Refining a minibinder against a DUF4279 protein

The surface covered by the binder was built mainly from beta strands, with acidic, polar and hydrophobic side chains intermixed, and was bordered by loops and helices. It belonged to a DUF4279 domain-containing protein from Verrucomicrobiaceae.

Target sequence: MPIEFLNADLEITSSEDLEPIRSAFAPYGHRFSEMCCVQNGPGSYFARFEIHLDDERDDHDADMKIQAFCDAIAELQGPARQAWDHATRRVIDLGYQSDNHCAPFSDSLSLDALRRMESLRIELALTIYPQEIRNNPS

Starting binder: KLKEAAKAVKEYTLALKEKYGVGGDGSFDPETIKPMSIELLRFIREHKLKHKRELFKVFLETLKSN

Computed backbone of the complex, before any changes:
Amino acid sequence: MPIEFLNADLEITSSEDLEPIRSAFAPYGHRFSEMCCVQNGPGSYFARFEIHLDDERDDHDADMKIQAFCDAIAELQGPARQAWDHATRRVIDLGYQSDNHCAPFSDSLSLDALRRMESLRIELALTIYPQEIRNNPS
Amino acid sequence: KLKEAAKAVKEYTLALKEKYGVGGDGSFDPETIKPMSIELLRFIREHKLKHKRELFKVFLETLKSN
């Protein structure tokens, strides 16, 4: 399999309930997949969302997915915006599939995407997944 | 076509639930949902399945069902 971009997850960690953000994203329908939105301990809340774009090229483009997340987050208002602002950590995690015998692989993010992430206090994370190994379901 | 892909994803997701020990009530550890979703994306890519957004919905619904 070639090296490729797989997905972009939005991860939110907070001491406050994240339900207002979950509710604000619901009108986007299937553009967003809620992976989880849970309380994982006393005063500890976590949510993870995946975004899906209609254009197939855009859906395989990390920069476009970051821009789409930023668009939705910029529209948050009232309790949802407060929940965002009060979060202790906000991360977009870009996932890439690696290969065994790669030449250099390169992906880039626009300056605008980076500025928007900084403005929204979003950290960038990268996860490089090894090629399929034993223990995957078949 | 979507119907056949949805069936395949449902069956694969049931296997993932067993592999990761996910309970039937839809309650699961946030730490397990992410690796399951990556395996799903690889499955979709390997089998060249279309309608990824709808298939992701099937995956999530299957995780939450008994």
């Amino acid at each position: 399999m070639p090296i490729e971009f797989l997905n972009a997850d939005l991860e939110i960690t907070s001491s406050e309930d994240l339900e207002p953000i979950r509710s604000a994203f619901a009108p986007y329908g299937h553009r967003f997949s809620e992976m989880c939105c849970v309380q994982n301990g006393p005063g500890s809340y976590f949510a993870r969302f995946e975004i899906h774009l209609d254009d197939e090229r855009d859906d395989h483009d990390a920069d476009m997915k970051i821009q789409a997340f930023c668009d939705a987050i910029a529209e948050l208002q009232g309790p949802a915006r407060q929940a965002w602002d009060h979060a202790t950590r906000r991360v977009i995690d870009l996932g890439y599939q690696s290969d065994n015998h790669c030449a250099p692989f390169s992906d880039s993010l626009s300056l605008d995407a980076l500025r928007r992430m900084e403005s929204l206090r979003i950290e960038l994370a990268l996860t490089i997944y090894p090629q399929e190994i034993r223990n995957n379901p078949s | 076509k979507l119907k056949e892909a949805a069936k395949a994803v449902k069956e694969y997701t049931l296997a993932l639930k067993e592999k990761y020990g996910v309970g039937g009530d839809g309650s699961f550890d946030p730490e397990t949902i992410k690796p399951m979703s990556i395996e799903l994306l690889r499955f979709i890519r390997e089998h060249k399945l279309k309608h990824k957004r709808e298939l992701f919905k099937v995956f999530l619904e299957t995780l939450k069902s008994n």

The 66-residue binder met this surface with its second and third helices. Each step made one or more swaps in the parent, meaning the best design so far, and compared the variant with it. Nothing was assayed; all structures and effects on binding were computed predictions.

Step 1 made p.Arg45His, and binding to the target probably deteriorated. Arg45, in helix 2, had rested against target Met1 and Glu4 and formed a salt bridge with the latter. Histidine is shorter and mostly uncharged, so it presumably could not replace that pairing, although the variant could not be placed reliably on the target.

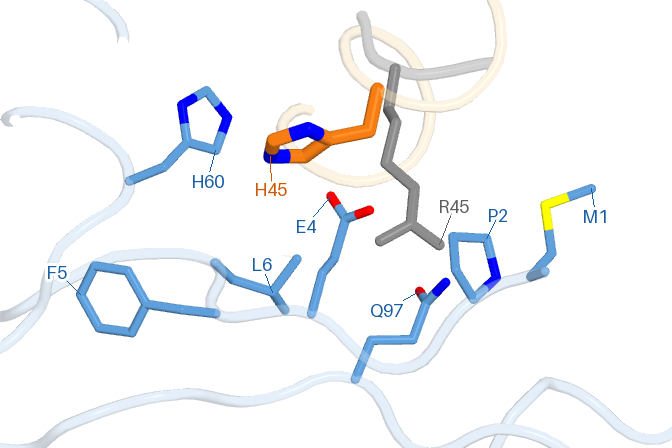
The p.Arg45His site near target Met1, Glu4 and His60, with the old side chain gray, the new one orange and target residues blue. The close-ups each come from a single predicted structure, whose polar contacts are dashed; the discussion ignores those that don't recur across predictions.

In step 2, p.Lys57Glu seemed to favor complex formation in the model, and the variant became the parent. In helix 3, both lysine and glutamate lay against target His30 and hydrogen-bonded to it, while binder Glu46 newly reached target Met1. The unchanged local contacts did not explain the gain.

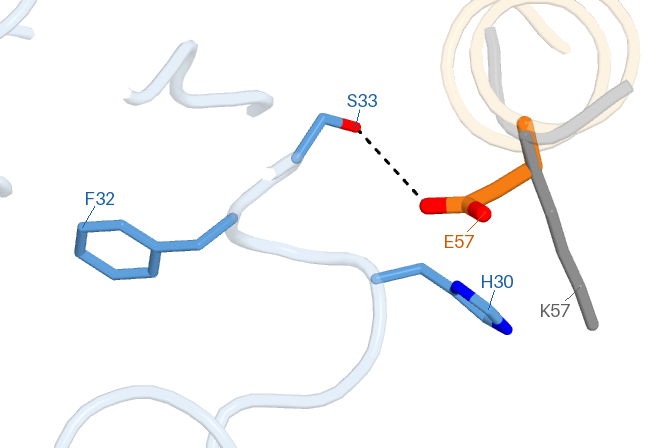
The p.Lys57Glu swap beside target His30, Phe32 and Ser33.

Step 3 combined p.Lys34Glu, p.Arg53Asn and p.Leu60Gln, and the prediction for binding was a large loss. In the parent, Lys34 of helix 2 formed salt bridges with target Asp9, Glu11 and Asp93; in helix 3, Arg53 paired with target Asp54 and Leu60 touched target Ser33. No dependable complex emerged for the variant. A glutamate facing the acidic cluster was a plausible cause, but the swaps were not tested separately.

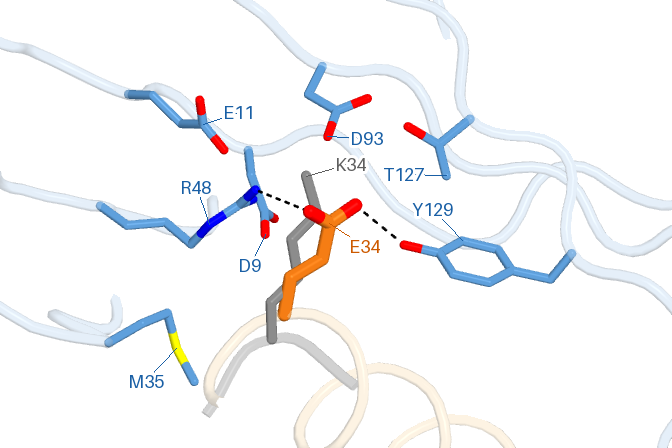
The p.Lys34Glu swap among target Asp9, Glu11, Arg48 and Asp93.

Step 4 set p.Leu60Glu against the parent, and its computed binding was inferior. Leucine's packing against target Ser33 gave way to a hydrogen bond with the same residue. That bond, and others gained elsewhere, may not have repaid the cost of drawing a charged group partly out of water.

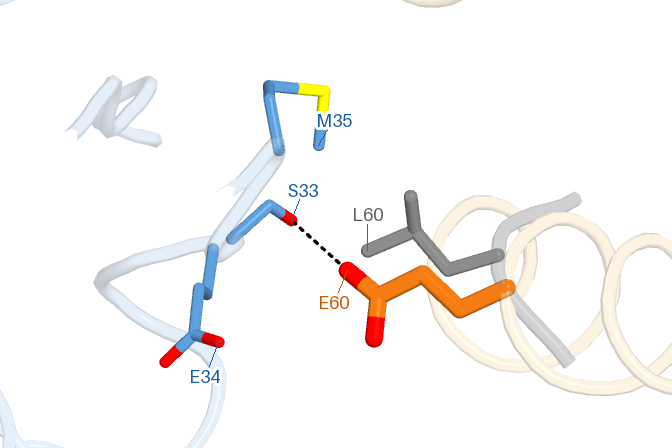
The p.Leu60Glu swap near target Ser33, Glu34 and Met35.

Step 5, p.Arg45Glu, gave a binder predicted to be far looser than the parent. The swap put a negative charge where arginine had paired with target Glu4, and the bound arrangement became uncertain. Together with the milder loss for histidine, this suggested that removing the positive charge was costly and reversing it costlier still.

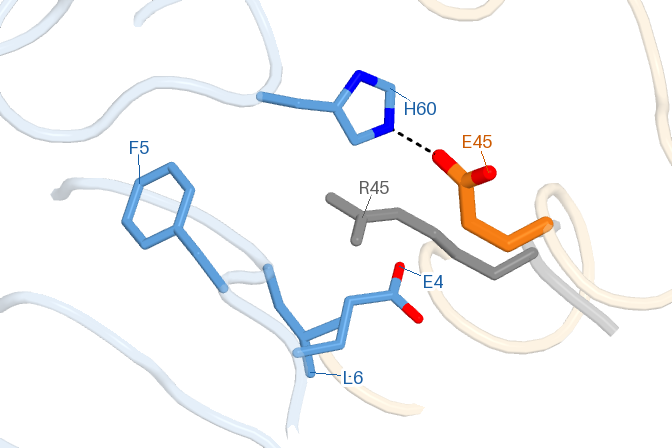
The p.Arg45Glu swap with target Glu4, Phe5, Leu6 and His60.

With p.Arg53Gly in step 6, modelled binding improved, and the swap was carried forward. Arginine had lain against target His30 and His52 and bridged to target Asp54, whereas glycine only grazed the surface. Elsewhere, binder Ile38 reached target Leu6, and binder Arg45 gained a hydrogen bond to target His60. Removing a bulky side chain may have let the helices settle better, even at the price of a salt bridge.

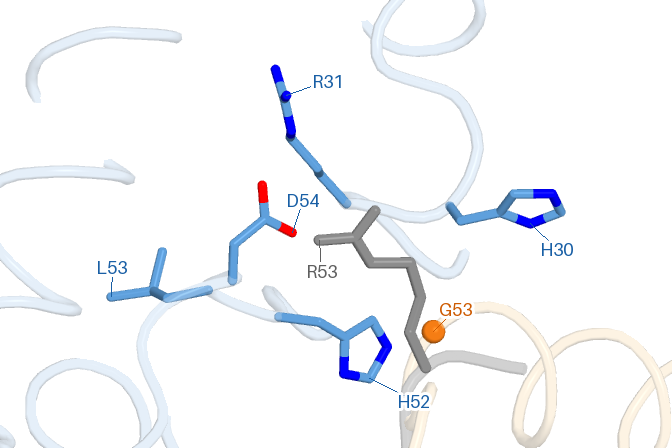
The p.Arg53Gly swap near target His30, His52 and Asp54.

In step 7, p.Leu60His was predicted to disfavor complex formation relative to the parent. Leu60 now leaned on target Met35, as did the histidine, so the contacts alone did not separate them. As with glutamate earlier, a more polar side chain probably suited this spot less well than leucine.

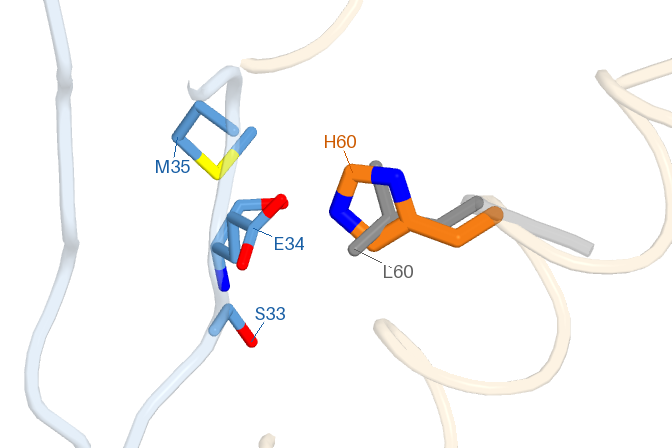
The p.Leu60His swap beside target Ser33, Glu34 and Met35.

For p.Phe59Leu in step 8, the computed effect on binding was a loss. Phe59, in helix 3, had only brushed target Met35, and leucine made no lasting contact; binder Lys52 also lost its hydrogen bond to target His52. The ring may have helped to position the helix, a role that its slight contact would have understated.

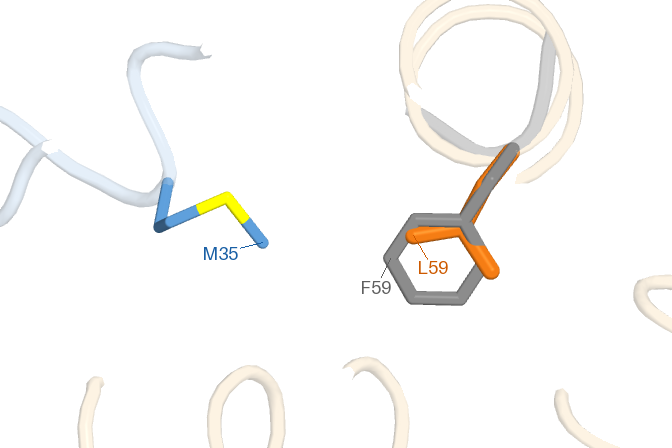
The p.Phe59Leu swap with target Met35.

Step 9 compared a variant bearing p.Tyr20Pro, p.Leu41Asp and p.Glu54Leu with the parent, and its predicted binding was inferior. Position 20, in helix 1, made no steady target contact, and position 54 touched target His30 before and after. In helix 2, Leu41 had sat against target Asn7, which aspartate scarcely reached, and binder Lys34 lost its bridges to target Glu11 and Asp93. Either poorer packing or a proline distorting helix 1 could have contributed.

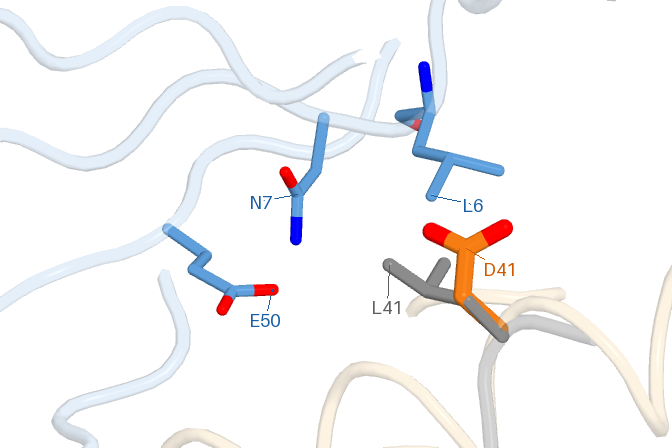
The p.Leu41Asp swap near target Leu6, Asn7 and Glu50.

Step 10, p.Phe56Ile, yielded a binder expected to be looser than the parent. From helix 3, the phenylalanine had spanned target Ser33, Met35, Glu50 and His52, of which isoleucine retained only Met35 and His52. A broad, flat ring apparently covered this patch better than a smaller, branched side chain.

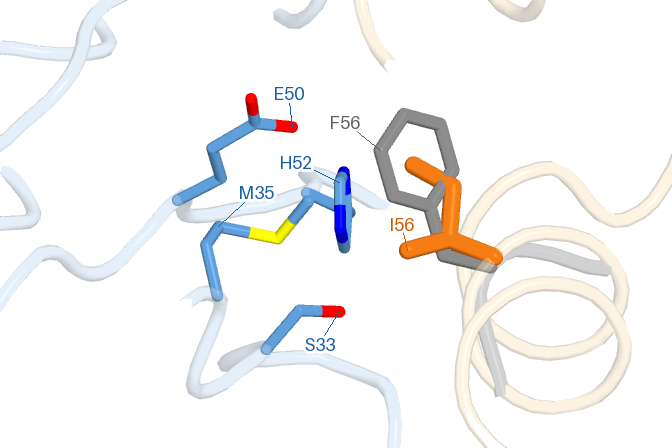
The p.Phe56Ile swap among target Ser33, Met35, Glu50 and His52.

For the p.Ile38Ala variant of step 11, predicted binding improved, making it the new parent. In helix 2, alanine kept isoleucine's contact with target Tyr129 but gave up target Leu6. Binder Glu31 gained a salt bridge to target Arg48, while binder Lys34 gained a hydrogen bond to target Thr127 and lost its bridge to target Glu11. The smaller side chain perhaps allowed the helix to sit more comfortably on the strands.

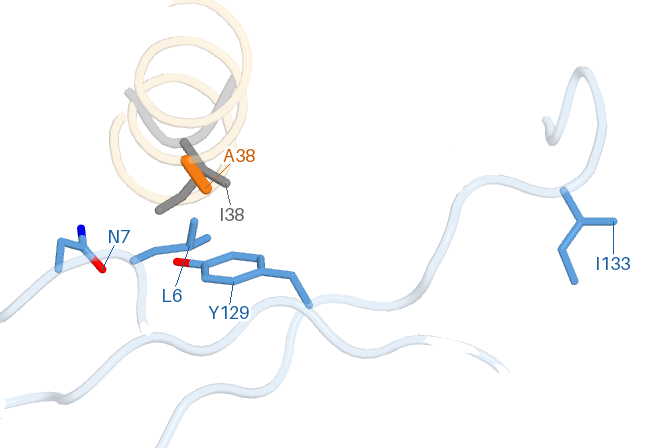
The p.Ile38Ala swap beside target Leu6, Asn7 and Tyr129.

In step 12, p.Arg42Ile seemed to disfavor complex formation in the model. Arg42, in helix 2, had hydrogen-bonded to target Gln97. Isoleucine touched target Leu6, Gln97 and Arg134 but could not supply that bond, and the bridge from binder Glu31 to target Arg48 also disappeared. Wider packing appeared to be a poor exchange for the polar interactions.

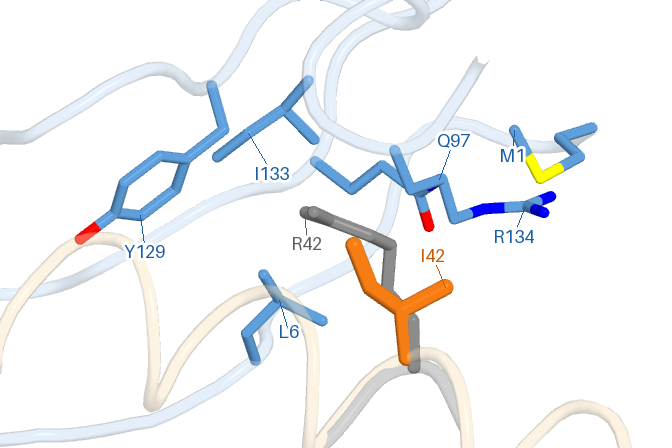
The p.Arg42Ile swap near target Leu6, Gln97 and Arg134.

Step 13 brought together p.Lys1Ser, p.Pro35Arg and p.Leu41Gln; the prediction for binding was a gain, and all three were kept. Position 1 had no lasting target contact, and position 35 merely skimmed target Tyr129 in either form, though replacing proline may have steadied helix 2. Gln41 preserved leucine's packing against target Leu6 and Asn7 and added a hydrogen bond to target Glu50. Binder Ser37 also bonded to that glutamate, and binder Lys34 recovered its bridge to target Glu11. No single swap could be given the credit.

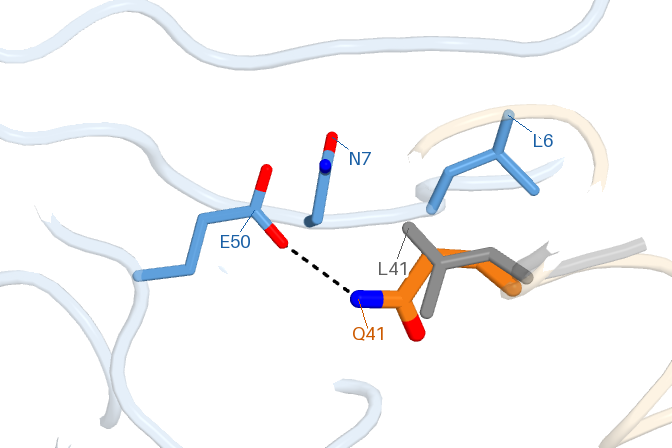
The p.Leu41Gln swap with target Leu6, Asn7 and Glu50.

Step 14 set p.Arg42Ile, p.Lys50Ile and p.Leu60Arg together against the new parent, and computed binding was inferior. Ile42 again lacked the hydrogen bond to target Gln97, and Ile50, in a binder loop, lost lysine's salt bridge to target Glu56. Arg60 left target Met35 and paired with target Glu34 instead. Of these swaps, only p.Arg42Ile had been tried alone, also unfavorably.

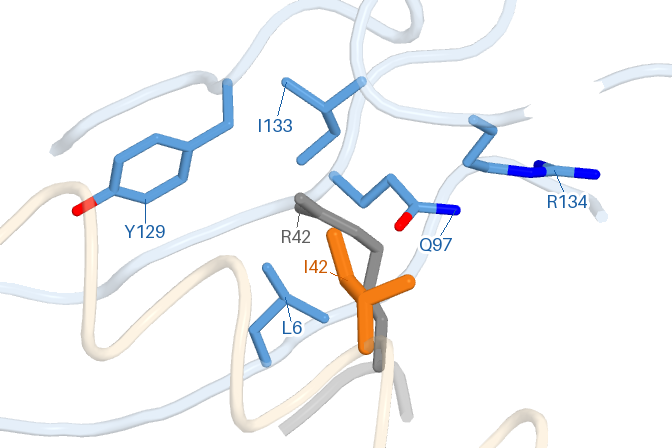
The p.Arg42Ile swap among target Leu6, Gln97 and Tyr129.

Step 15, p.Ser37Pro, produced a binder predicted to be much looser than the parent. Serine had hydrogen-bonded to target Glu50, and the variant had no convincing placement on the target. Proline lacks both the hydroxyl and the backbone amide hydrogen, so it probably removed that bond and disturbed helix 2 in the middle of the interface.

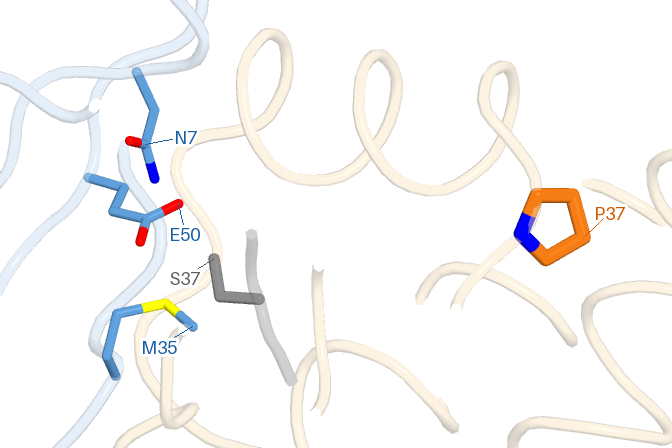
The p.Ser37Pro variant laid onto the parent's pose, near target Asn7, Met35 and Glu50.

With p.Glu31Ala in step 16, modelled binding persisted essentially unchanged, and the parent was retained. Alanine gave up the salt bridge from helix 2 to target Arg48, while binder Ile33 regained contact with target Met35. The bridge was either worth little or offset by that packing.

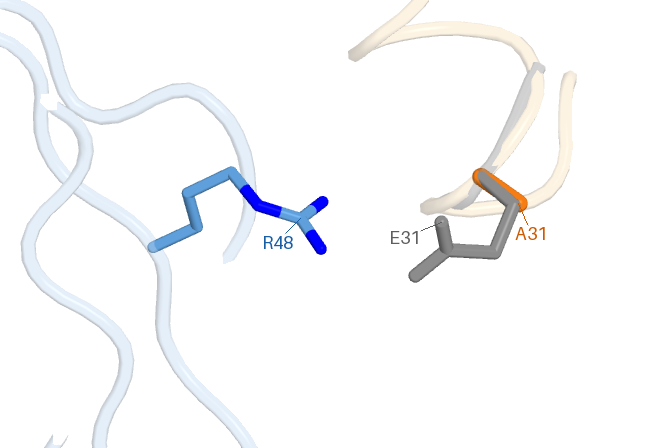
The p.Glu31Ala swap beside target Arg48.

In step 17, p.Arg42Glu, p.Glu54Asp and p.Leu60Arg together were predicted to disfavor complex formation strongly. Glu42 hardly reached target Gln97, the shorter Asp54 hardly reached target His30, and binder Glu57 lost its hold on that histidine. Arg60 again bridged to target Glu34, apparently without compensating for the contacts lost along both helices. Each swap's share of the loss remained unknown.

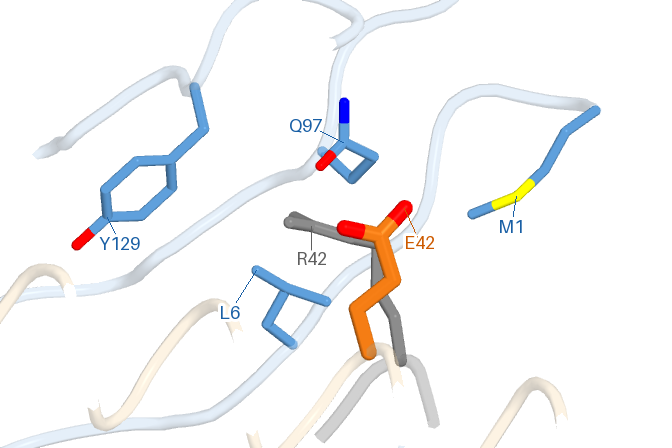
The p.Arg42Glu swap near target Leu6, Gln97 and Tyr129.

For p.Lys50His in step 18, the prediction was no appreciable change in binding, and the parent stood. Histidine lost the salt bridge to target Glu56 and found no steady partner. That ion pair probably contributed little, as is common where water competes for the charges.

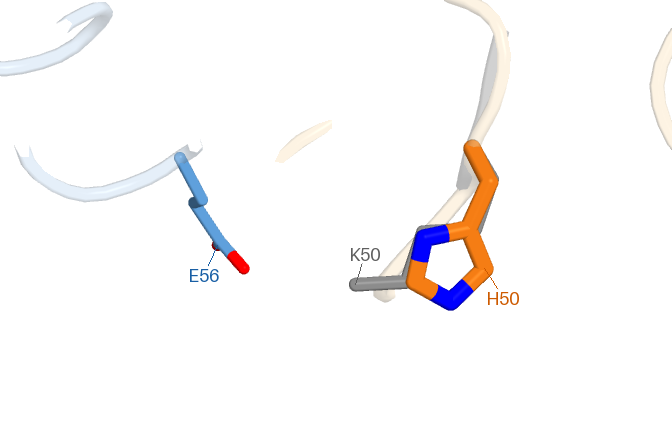
The p.Lys50His swap with target Glu56.

The best design overall was that of step 13, which carried p.Lys1Ser, p.Pro35Arg, p.Ile38Ala, p.Leu41Gln, p.Arg53Gly and p.Lys57Glu. Its predicted binding was far better than that of the starting binder, and its interface was modelled with confidence.

Final binder: SLKEAAKAVKEYTLALKEKYGVGGDGSFDPETIKRMSAELQRFIREHKLKHKGELFEVFLETLKSN

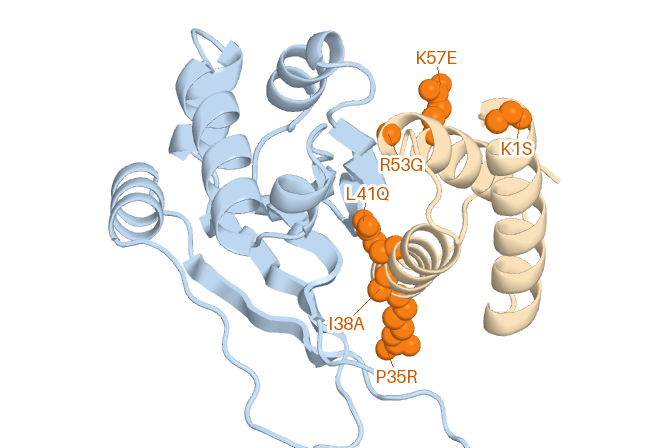
The whole final complex, with the target pale blue, the binder pale orange and side chains that differ from the start as orange spheres.

Along binder helix 2, the predictions favored long basic side chains: Arg45 against target Glu4, Arg42 bonded to target Gln97 and, on evidence from a combined step only, Lys34 at the acidic cluster around target Glu11 and Asp93. Between them, the best design offered the neutral hydrogen-bonding residues Ser37 and Gln41 to target Glu50, and a small Ala38 to target Tyr129.

Along binder helix 3, they favored hydrophobic Phe56, Phe59 and Leu60 around target Met35, glycine over arginine at position 53, and glutamate over lysine at position 57, beside target His30. The salt bridges from binder positions 31 and 50 each appeared dispensable. The models argued against proline at binder position 37, smaller aliphatic replacements for either phenylalanine, polar or charged residues at 60, and an acid at 45; acids at 34, 41 and 42 were also suspect, though tried only alongside other swaps.